Antibody Fv design against a Halobacterial output domain-containing protein

Target, the Halobacterial output domain-containing protein: MSKTARERLTPIDGAEDRPVYVDDREETYHTWYDTAAYEPVSTALVVAVASIRGVDVEDLERVSRYVDPDALNALVRHWDERDEREGRGRRTISFPFGGCAVTVYADGEIVIDPT

Starting Fv, numbered sequentially along each chain: VH: QVQLVQSGAEVKKPGASVKVSCKAFGYNFEDYSIHWVRQAPGQGLEWVGWIHPISKHTRYAQKFQGRVTMTRDTSISTAYMELSRLRSDDTAVYYCARRVTKRHGALDSWGQGTMVTVSS VL: DIQMTQSPSSVSASVGDRVTIACQASQYIEDYLNWYQQRPGKAPQLLIYAASSLQSGVPSRFSGSGSGTDFTLTINSLQPEDFATYYCQQADEYPLTFGGGTKLEIK

Computed backbone of the complex, before any changes:
């Protein structure tokens, strides 16, 4: 039996502020926001993309050009407040940012595909 | 049409370094990782390592760790492999290749190869 | 590391023959198995990806099968240009590894 996606993840270099992992087989990057934390998911994804690209956050285009960060944060809070028993599959939102395809999952996973 | 064009053959002495270039044409260079594979005379194929298209993060086969450095310059669509502390068993043709994730990680386009000969 | 065992190491055949080349992985790799053809003095070229999918431009006389650990490449009705060395390669985990090759020679 081959490794699961989670078992393939290894940490990337230089992600000091936020752990970021790579799936070498799929060439995707993975990080997690804490659904109970005070940090906005919009901040978490921006920091992660900056780490993946090896740039400072200030060097990236504004996330607001691609998704309203307040709406994204509100949506994630809404997902966190609902009982998981209602869901079918994983609820997600996807948008481009920083030259990557970004997908935010209700379970706290952020997947970043630098295609 | 996709094409990878490599730098010319090199003859080196033991202990030297070599840097091989791989210039990409016909596709968006940042969309695909570049892998390096070598082939000693009369032998099979051996993966050396790869560089991620966006992050510039690298993975190297264990036997090359500490001796190989892979870099890229996106402004000229070129990847590089530098191998240091050369020894005679590094004599091989070195290929660059483009990896396609949608095709289960296949190497769908290969450079023509660069012969590196290491001799006293 | 995943070891790829390829057999036979060489085969002699005539134009028009059917040839089967085997490749075995040391662990389960799903269908992350790719096949390459290398003509003498040339770079390898992709033939088959995902165990059984033909790369664009590859003649239909080439086919691949298998999943898990055991894979085959079949060439029906050999042509003169098919005399080459064939390699399998797993892409399930790093380091990427190749089979030892099968040299197909004219009889």
């Amino acid at each position: 039996m081959s490794k699961t996606a989670r078992e393939r993840l290894t940490p990337i270099d230089g992600a000091e502020d936020r752990p970021v992992y790579v799936d070498d087989r799929e060439e995707t990057y993975h990080t997690w926001y804490d659904t109970a934390a005070y940090e906005p998911v919009s901040t978490a994804l921006v920091v992660a993309v900056a780490s993946i690209r090896g740039v400072d956050v200030e060097d990236l285009e504004r996330v607001s050009r691609y998704v309203d960060p307040d709406a994204l944060n509100a949506l994630v809070r809404h997902w966190d407040e609902r009982d998981e028993r209602e869901g079918r599959g994983r609820r997600t939102i996807s948008f481009p940012f920083g030259g990557c395809a970004v997908t935010v999952y209700a379970d706290g996973e952020i997947v970043i595909d630098p295609t | 049409q996709v094409q990878l064009v490599q730098s010319g053959a090199e003859v080196k002495k033991p202990g030297a370094s070599v840097k091989v270039s791989c210039k990409a044409f016909g596709y968006n260079f940042e969309d695909y990782s570049i892998h390096w594979v070598r082939q000693a005379p009369g032998q099979g194929l051996e993966w050396v390592g790869w560089i991620h298209p966006i992050s510039k993060h690298t993975r190297y086969a264990q036997k090359f760790q500490g001796r190989v450095t892979m870099t890229r310059d996106t402004s000229i669509s070129t990847a590089y492999m530098e191998l240091s502390r050369l020894r005679s068993d590094d004599t091989a043709v070195y290929y660059c290749a483009r990896r396609v994730t949608k095709r289960h990680g296949a190497l769908d386009s290969w450079g023509q190869g660069t012969m590196v000969t290491v001799s006293s | 590391d995943i070891q790829m065992t390829q057999s036979p190491s060489s085969v002699s055949a005539s134009v028009g023959d059917r040839v089967t080349i085997a490749c075995q992985a040391s662990q389960y790799i799903e269908d992350y198995l790719n096949w390459y053809q290398q003509r003498p003095g040339k770079a390898p070229q992709l033939l088959i990806y995902a165990a059984s999918s033909l790369q664009s431009g590859v003649p239909s006389r080439f086919s691949g099968s298998g999943s898990g650990t055991d894979f085959t490449l079949t060439i029906n009705s050999l042509q003169p240009e098919d005399f080459a060395t064939y390699y399998c390669q797993q892409a399930d985990e790093y380091p990427l590894t190749f089979g030892g090759g099968t040299k197909l020679e004219i009889k």

The structures here were computed rather than measured, so every effect on binding is a prediction.

1. The first candidate combined heavy W50K and heavy R59K, both in CDR-H2, and was predicted to bind more strongly than the starting design. Heavy W50 had rested against target D24, whereas the lysine formed a salt bridge with target E27. Heavy K59 kept the arginine's salt bridge to target D24 but lost its hydrogen bond to target T10. Two flexible cations plausibly suited this acidic patch, though removing the bulky indole may have mattered as much. This candidate became the template, the design on which further replacements were made.

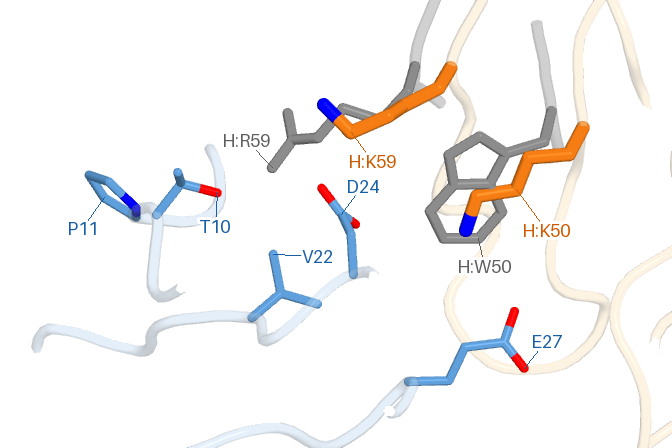
Heavy W50K and R59K near target T10, D24 and E27, with old side chains in gray, new ones in orange and target residues in blue. These views use one predicted model apiece and draw its polar contacts as dashes; only those that persist from model to model count as bonds in the text.

2. Heavy S33Y in CDR-H1 and light Y28L in CDR-L1 were together predicted to impair binding. Heavy S33 had hydrogen-bonded to target E27; the tyrosine instead lay against that residue and bonded to target Y29. The bridge from heavy K50 to target E27 also disappeared, while light L28 still touched target M1. A large ring may have crowded the polar groups around the glutamate. The template was kept.

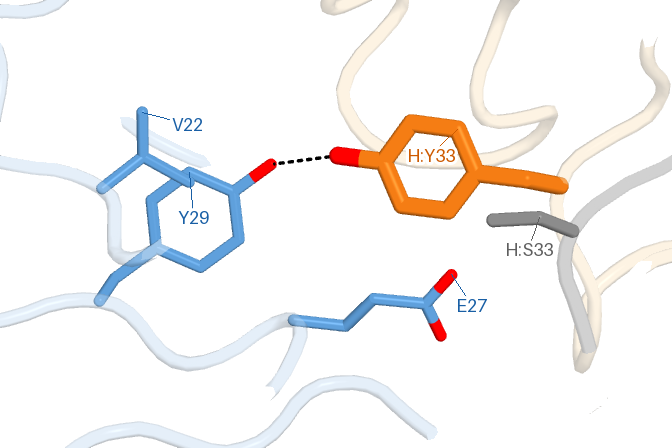
Heavy S33Y beside target V22, E27 and Y29.

3. With heavy S55Y in CDR-H2 and heavy R99K in CDR-H3, predicted binding was weaker than the template's. The tyrosine met target I52 but gave up the serine's hydrogen bond to target Y29. Heavy K99 preserved the salt bridge to target E27 but not the hydrogen bond to the backbone of target R25. Lysine has arginine's charge without its broad array of donors, so it may have been unable to serve both partners. Neither replacement was retained.

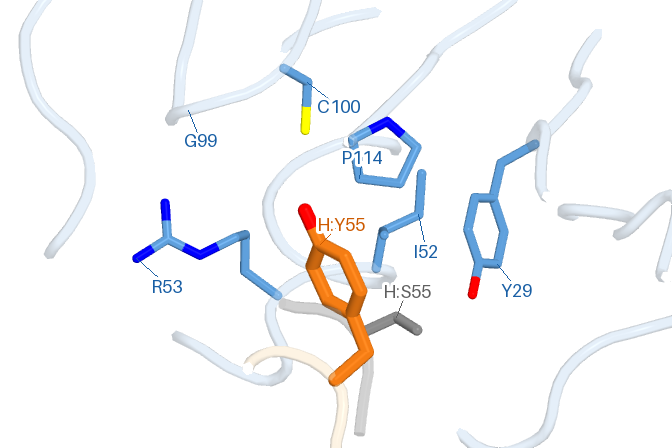
Heavy S55Y among target Y29, I52, R53 and P114.

4. Light Y28F and light I29V, neighbors in CDR-L1, left predicted binding about the same. The phenylalanine maintained contact with target M1 and also reached target S2, and neither residue at light position 29 engaged the target consistently. The tyrosine hydroxyl therefore seemed to contribute little. The template did not change.

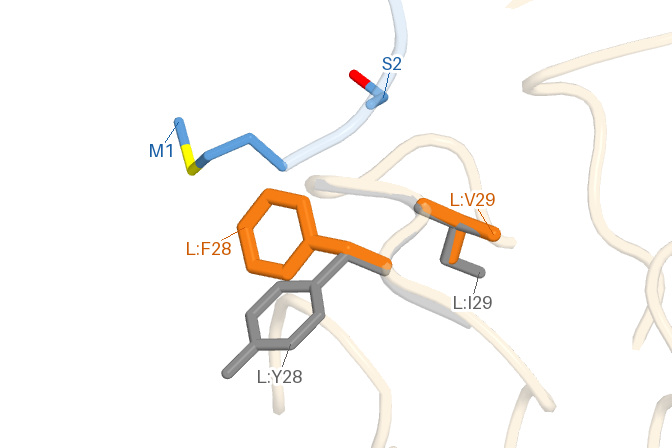
Light Y28F and I29V with target M1 and S2.

5. For heavy K59H with light E30D, the predicted effect was negative. Histidine offered target D24 a hydrogen bond in place of a salt bridge. In CDR-L1, the aspartate hydrogen-bonded to target S2 but lacked the glutamate's bridge to target R25, perhaps because it is one carbon shorter. Heavy K50 also lost its bridge to target E27. Poorer charge pairing across both chains was a likely cause, and the pair was dropped.

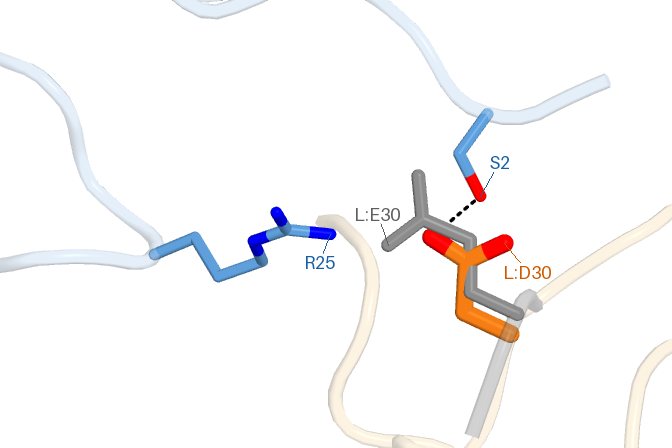
Light E30D next to target S2 and R25.

6. Heavy S33H and heavy H57Y gave weaker predicted binding and were set aside. Heavy H33 still hydrogen-bonded to target E27 and now pressed against it. In CDR-H2, heavy Y57 touched target V22 and D24 but lost the histidine's hydrogen bond to the latter. As in candidate 2, enlarging heavy position 33 coincided with lost contacts from heavy K50 to target E27 and from heavy S55 to target Y29, suggesting limited room there.

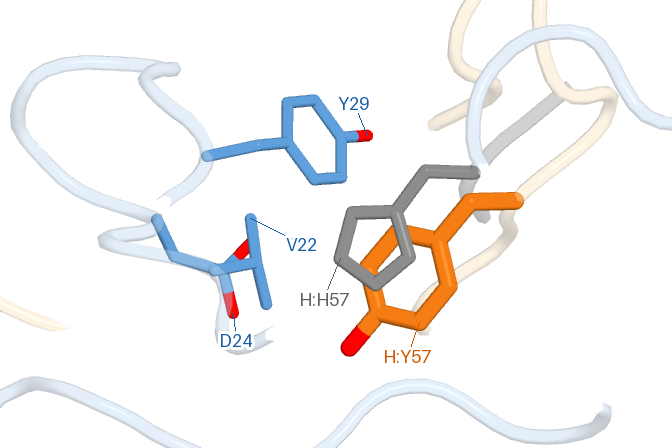
Heavy H57Y alongside target V22, D24 and Y29.

7. Heavy K50H, paired with light Y94S in CDR-L3, was predicted to improve binding. The lysine's salt bridge to target E27 and the tyrosine's contact with target D24 both went, and each new side chain only grazed target D24. Heavy R99 settled against target E27. These contacts did not readily explain the gain, but they suggested that the bridge from heavy position 50 was dispensable. Both replacements entered the template.

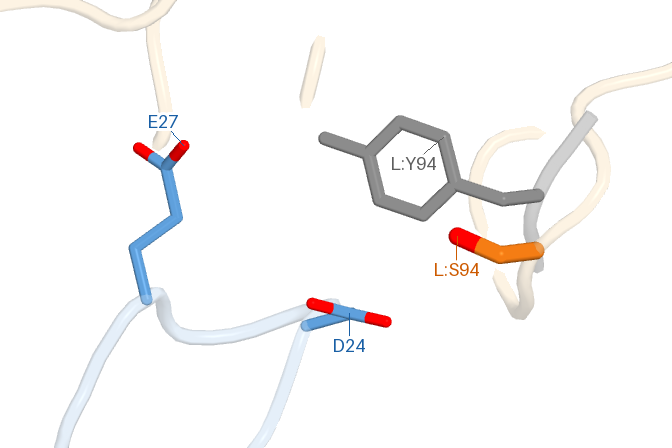
Light Y94S with target D24 and E27.

8. Heavy I54F in CDR-H2 and light Y32K in CDR-L1 had a strongly negative predicted effect. The phenylalanine extended the isoleucine's contact with target P114 to target I52, R53 and C100. Light Y32, however, had lain along target R25 and hydrogen-bonded to target E26; the lysine lost that bond and put a positive charge beside the arginine. Repulsion may have outweighed the added contact, although the phenylalanine was not tested alone. The template stood.

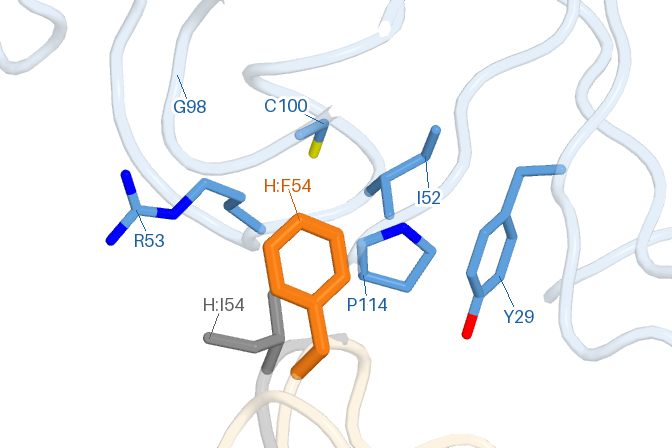
Heavy I54F amid target I52, R53, C100 and P114.

9. When heavy S55D was combined with light Y32S, predicted binding was much weaker. The aspartate reproduced the serine's contacts with target Y29, but light S32 had no stable contact to replace the tyrosine's hold on target R25 and E26. Losing the ring thus appeared costly even without a cation in its place, though the new charge at heavy position 55 could also have contributed. Both were discarded.

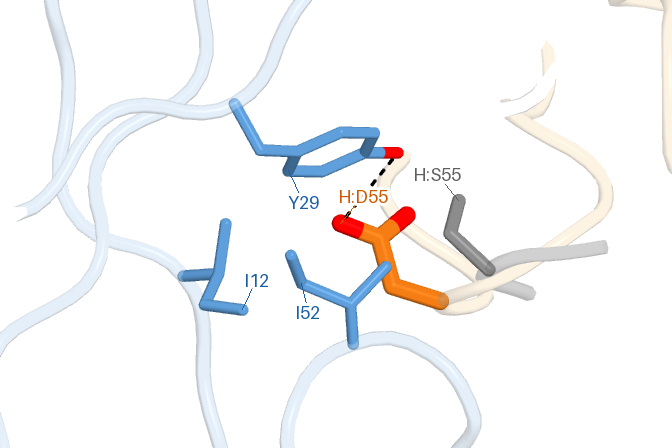
Heavy S55D near target I12, Y29 and I52.

10. Heavy H50W with light E30R was predicted to impair binding, leaving the template in place. The tryptophan leaned on target E27, and heavy T101 lost its hydrogen bond to that residue. Light E30 had bonded to target S2 and paired with target R25; the arginine did neither and brought like charges together. As in candidate 5, the result was consistent with a preference for glutamate opposite target R25.

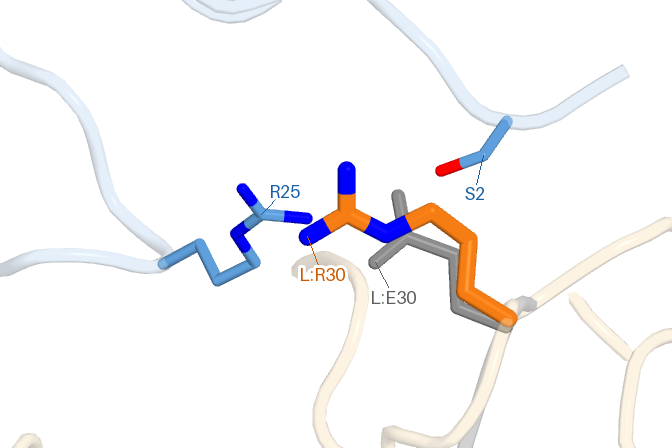
Light E30R beside target S2 and R25.

11. Heavy R99T and light Y32S made predicted binding far weaker and were not adopted. In the template, heavy R99 and light Y32 had together held target R25, E26 and E27. The candidate could not be placed reliably on the target, so its contacts were unknown. Shortening both side chains may have removed too much of the grip on this segment.

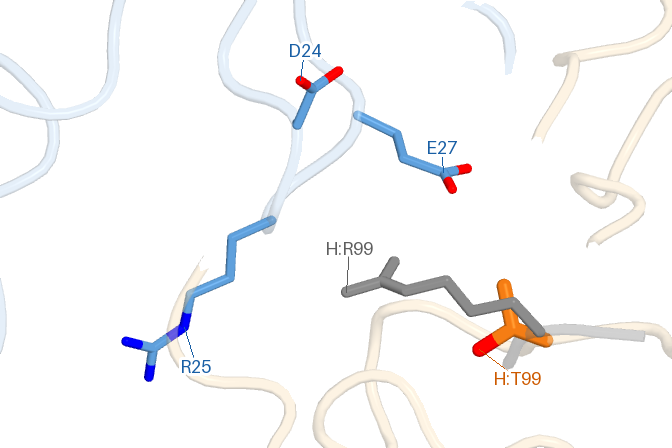
Heavy R99T with target D24, R25 and E27.

12. For heavy H52L in CDR-H2 and heavy T101V in CDR-H3, the predicted effect was positive. The histidine had touched target P114, whereas the leucine lay against target E27. Valine gave up threonine's hydrogen bond to target E27 but nestled against both target E26 and E27, and heavy R99 gained a hydrogen bond to the backbone of target D24. Glutamates have nonpolar stems, which these aliphatic side chains may have covered well. The pair was carried forward as the new template.

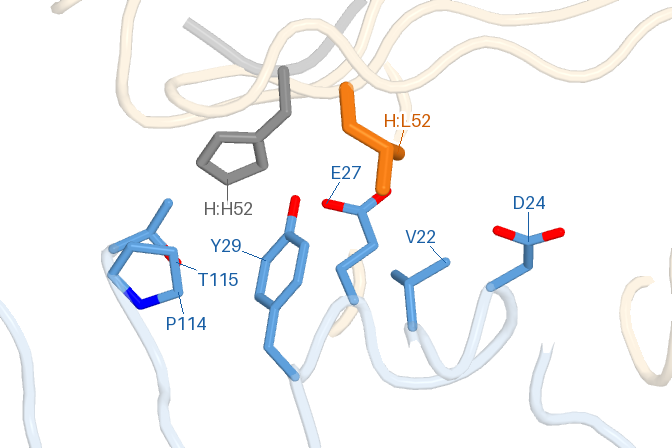
Heavy H52L among target E27, Y29 and P114.

13. Heavy H50W and heavy H57Y weakened predicted binding relative to that template. The tryptophan kept the contact with target D24 and added target E27. The tyrosine stayed against target I12 and V22 and added a hydrogen bond to target D24. These gains did not account for the result; two larger rings may simply have fitted less comfortably. Neither was kept.

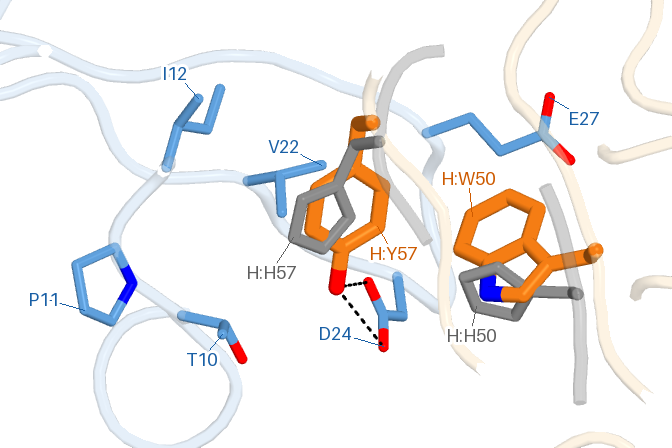
Heavy H50W and H57Y near target I12, V22, D24 and E27.

14. Heavy D31R in CDR-H1, together with heavy H57Y, had a negative predicted effect. The aspartate had only brushed target T115, and the arginine made similarly faint contact with target P114 and T115. Heavy Y57 touched target I12 and V22 just as the histidine had. The contacts offered no clear explanation, and the template was retained.

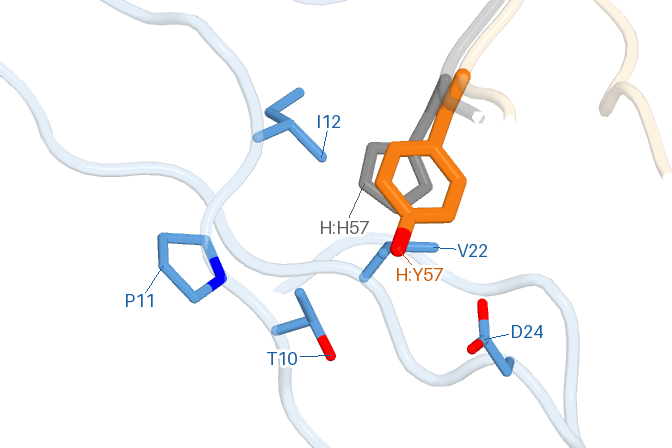
Heavy H57Y beside target I12, V22 and D24.

15. Heavy E30T in CDR-H1, again with heavy H57Y, was predicted to impair binding. Heavy position 30 stayed peripheral, skimming target P114 instead of T115. The tyrosine hydrogen-bonded to target D24 but left target I12, while heavy H50 and R99 no longer rested against target D24 and R25, respectively. The tyrosine may have unsettled nearby contacts, though it was never tested alone. The template was unchanged.

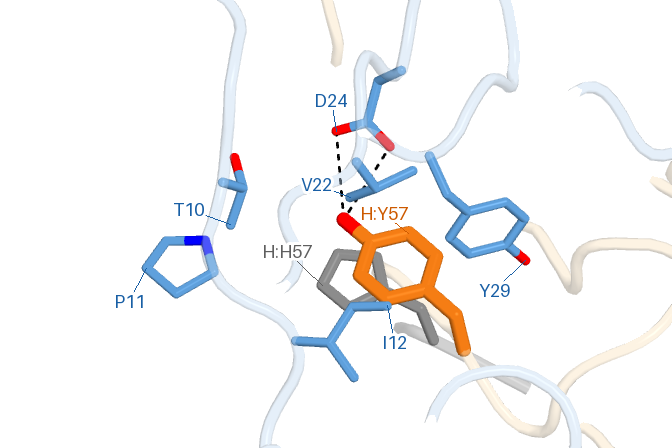
Heavy H57Y with target I12, V22, D24 and Y29.

The best design overall was candidate 12, with much stronger predicted binding than the start and a confidently modeled interface. It carried heavy W50H, H52L, R59K and T101V, plus light Y94S.

Final sequence: VH: QVQLVQSGAEVKKPGASVKVSCKAFGYNFEDYSIHWVRQAPGQGLEWVGHILPISKHTKYAQKFQGRVTMTRDTSISTAYMELSRLRSDDTAVYYCARRVVKRHGALDSWGQGTMVTVSS VL: DIQMTQSPSSVSASVGDRVTIACQASQYIEDYLNWYQQRPGKAPQLLIYAASSLQSGVPSRFSGSGSGTDFTLTINSLQPEDFATYYCQQADESPLTFGGGTKLEIK

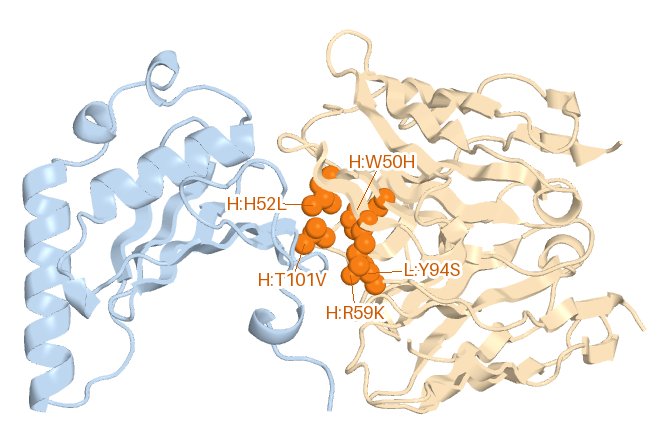
The whole final complex, with the target in pale blue, the binder in pale orange and the side chains that differ from the start as orange spheres.

The predictions favored a binder that surrounded target D24 through E27 with matching chemistry. Cations at heavy K59 and R99 paired with target D24 and E27, and the arginine also bonded to the target backbone. Acidic light E30 and D92 paired with target R25, while aromatic light Y32 lay against it and bonded to target E26. Aliphatic heavy L52 and V101 covered the target glutamates, and small, polar heavy S33 and S55 bonded to target E27 and Y29. At the margins, heavy I54 met target R53 and P114, heavy H57 met target I12 and V22, and light E93 paired with target K3.

Because replacements came in pairs, preferences at single positions remained inferences. With that caution, the predictions favored histidine at heavy 50 alongside serine at light 94. They disfavored removing the ring at light 32, shortening or reversing the charge of light E30, and replacing heavy R99. They also went against rings at heavy 33, tryptophan at heavy 50 and tyrosine at heavy 55 or 57, even where the larger side chain added contacts.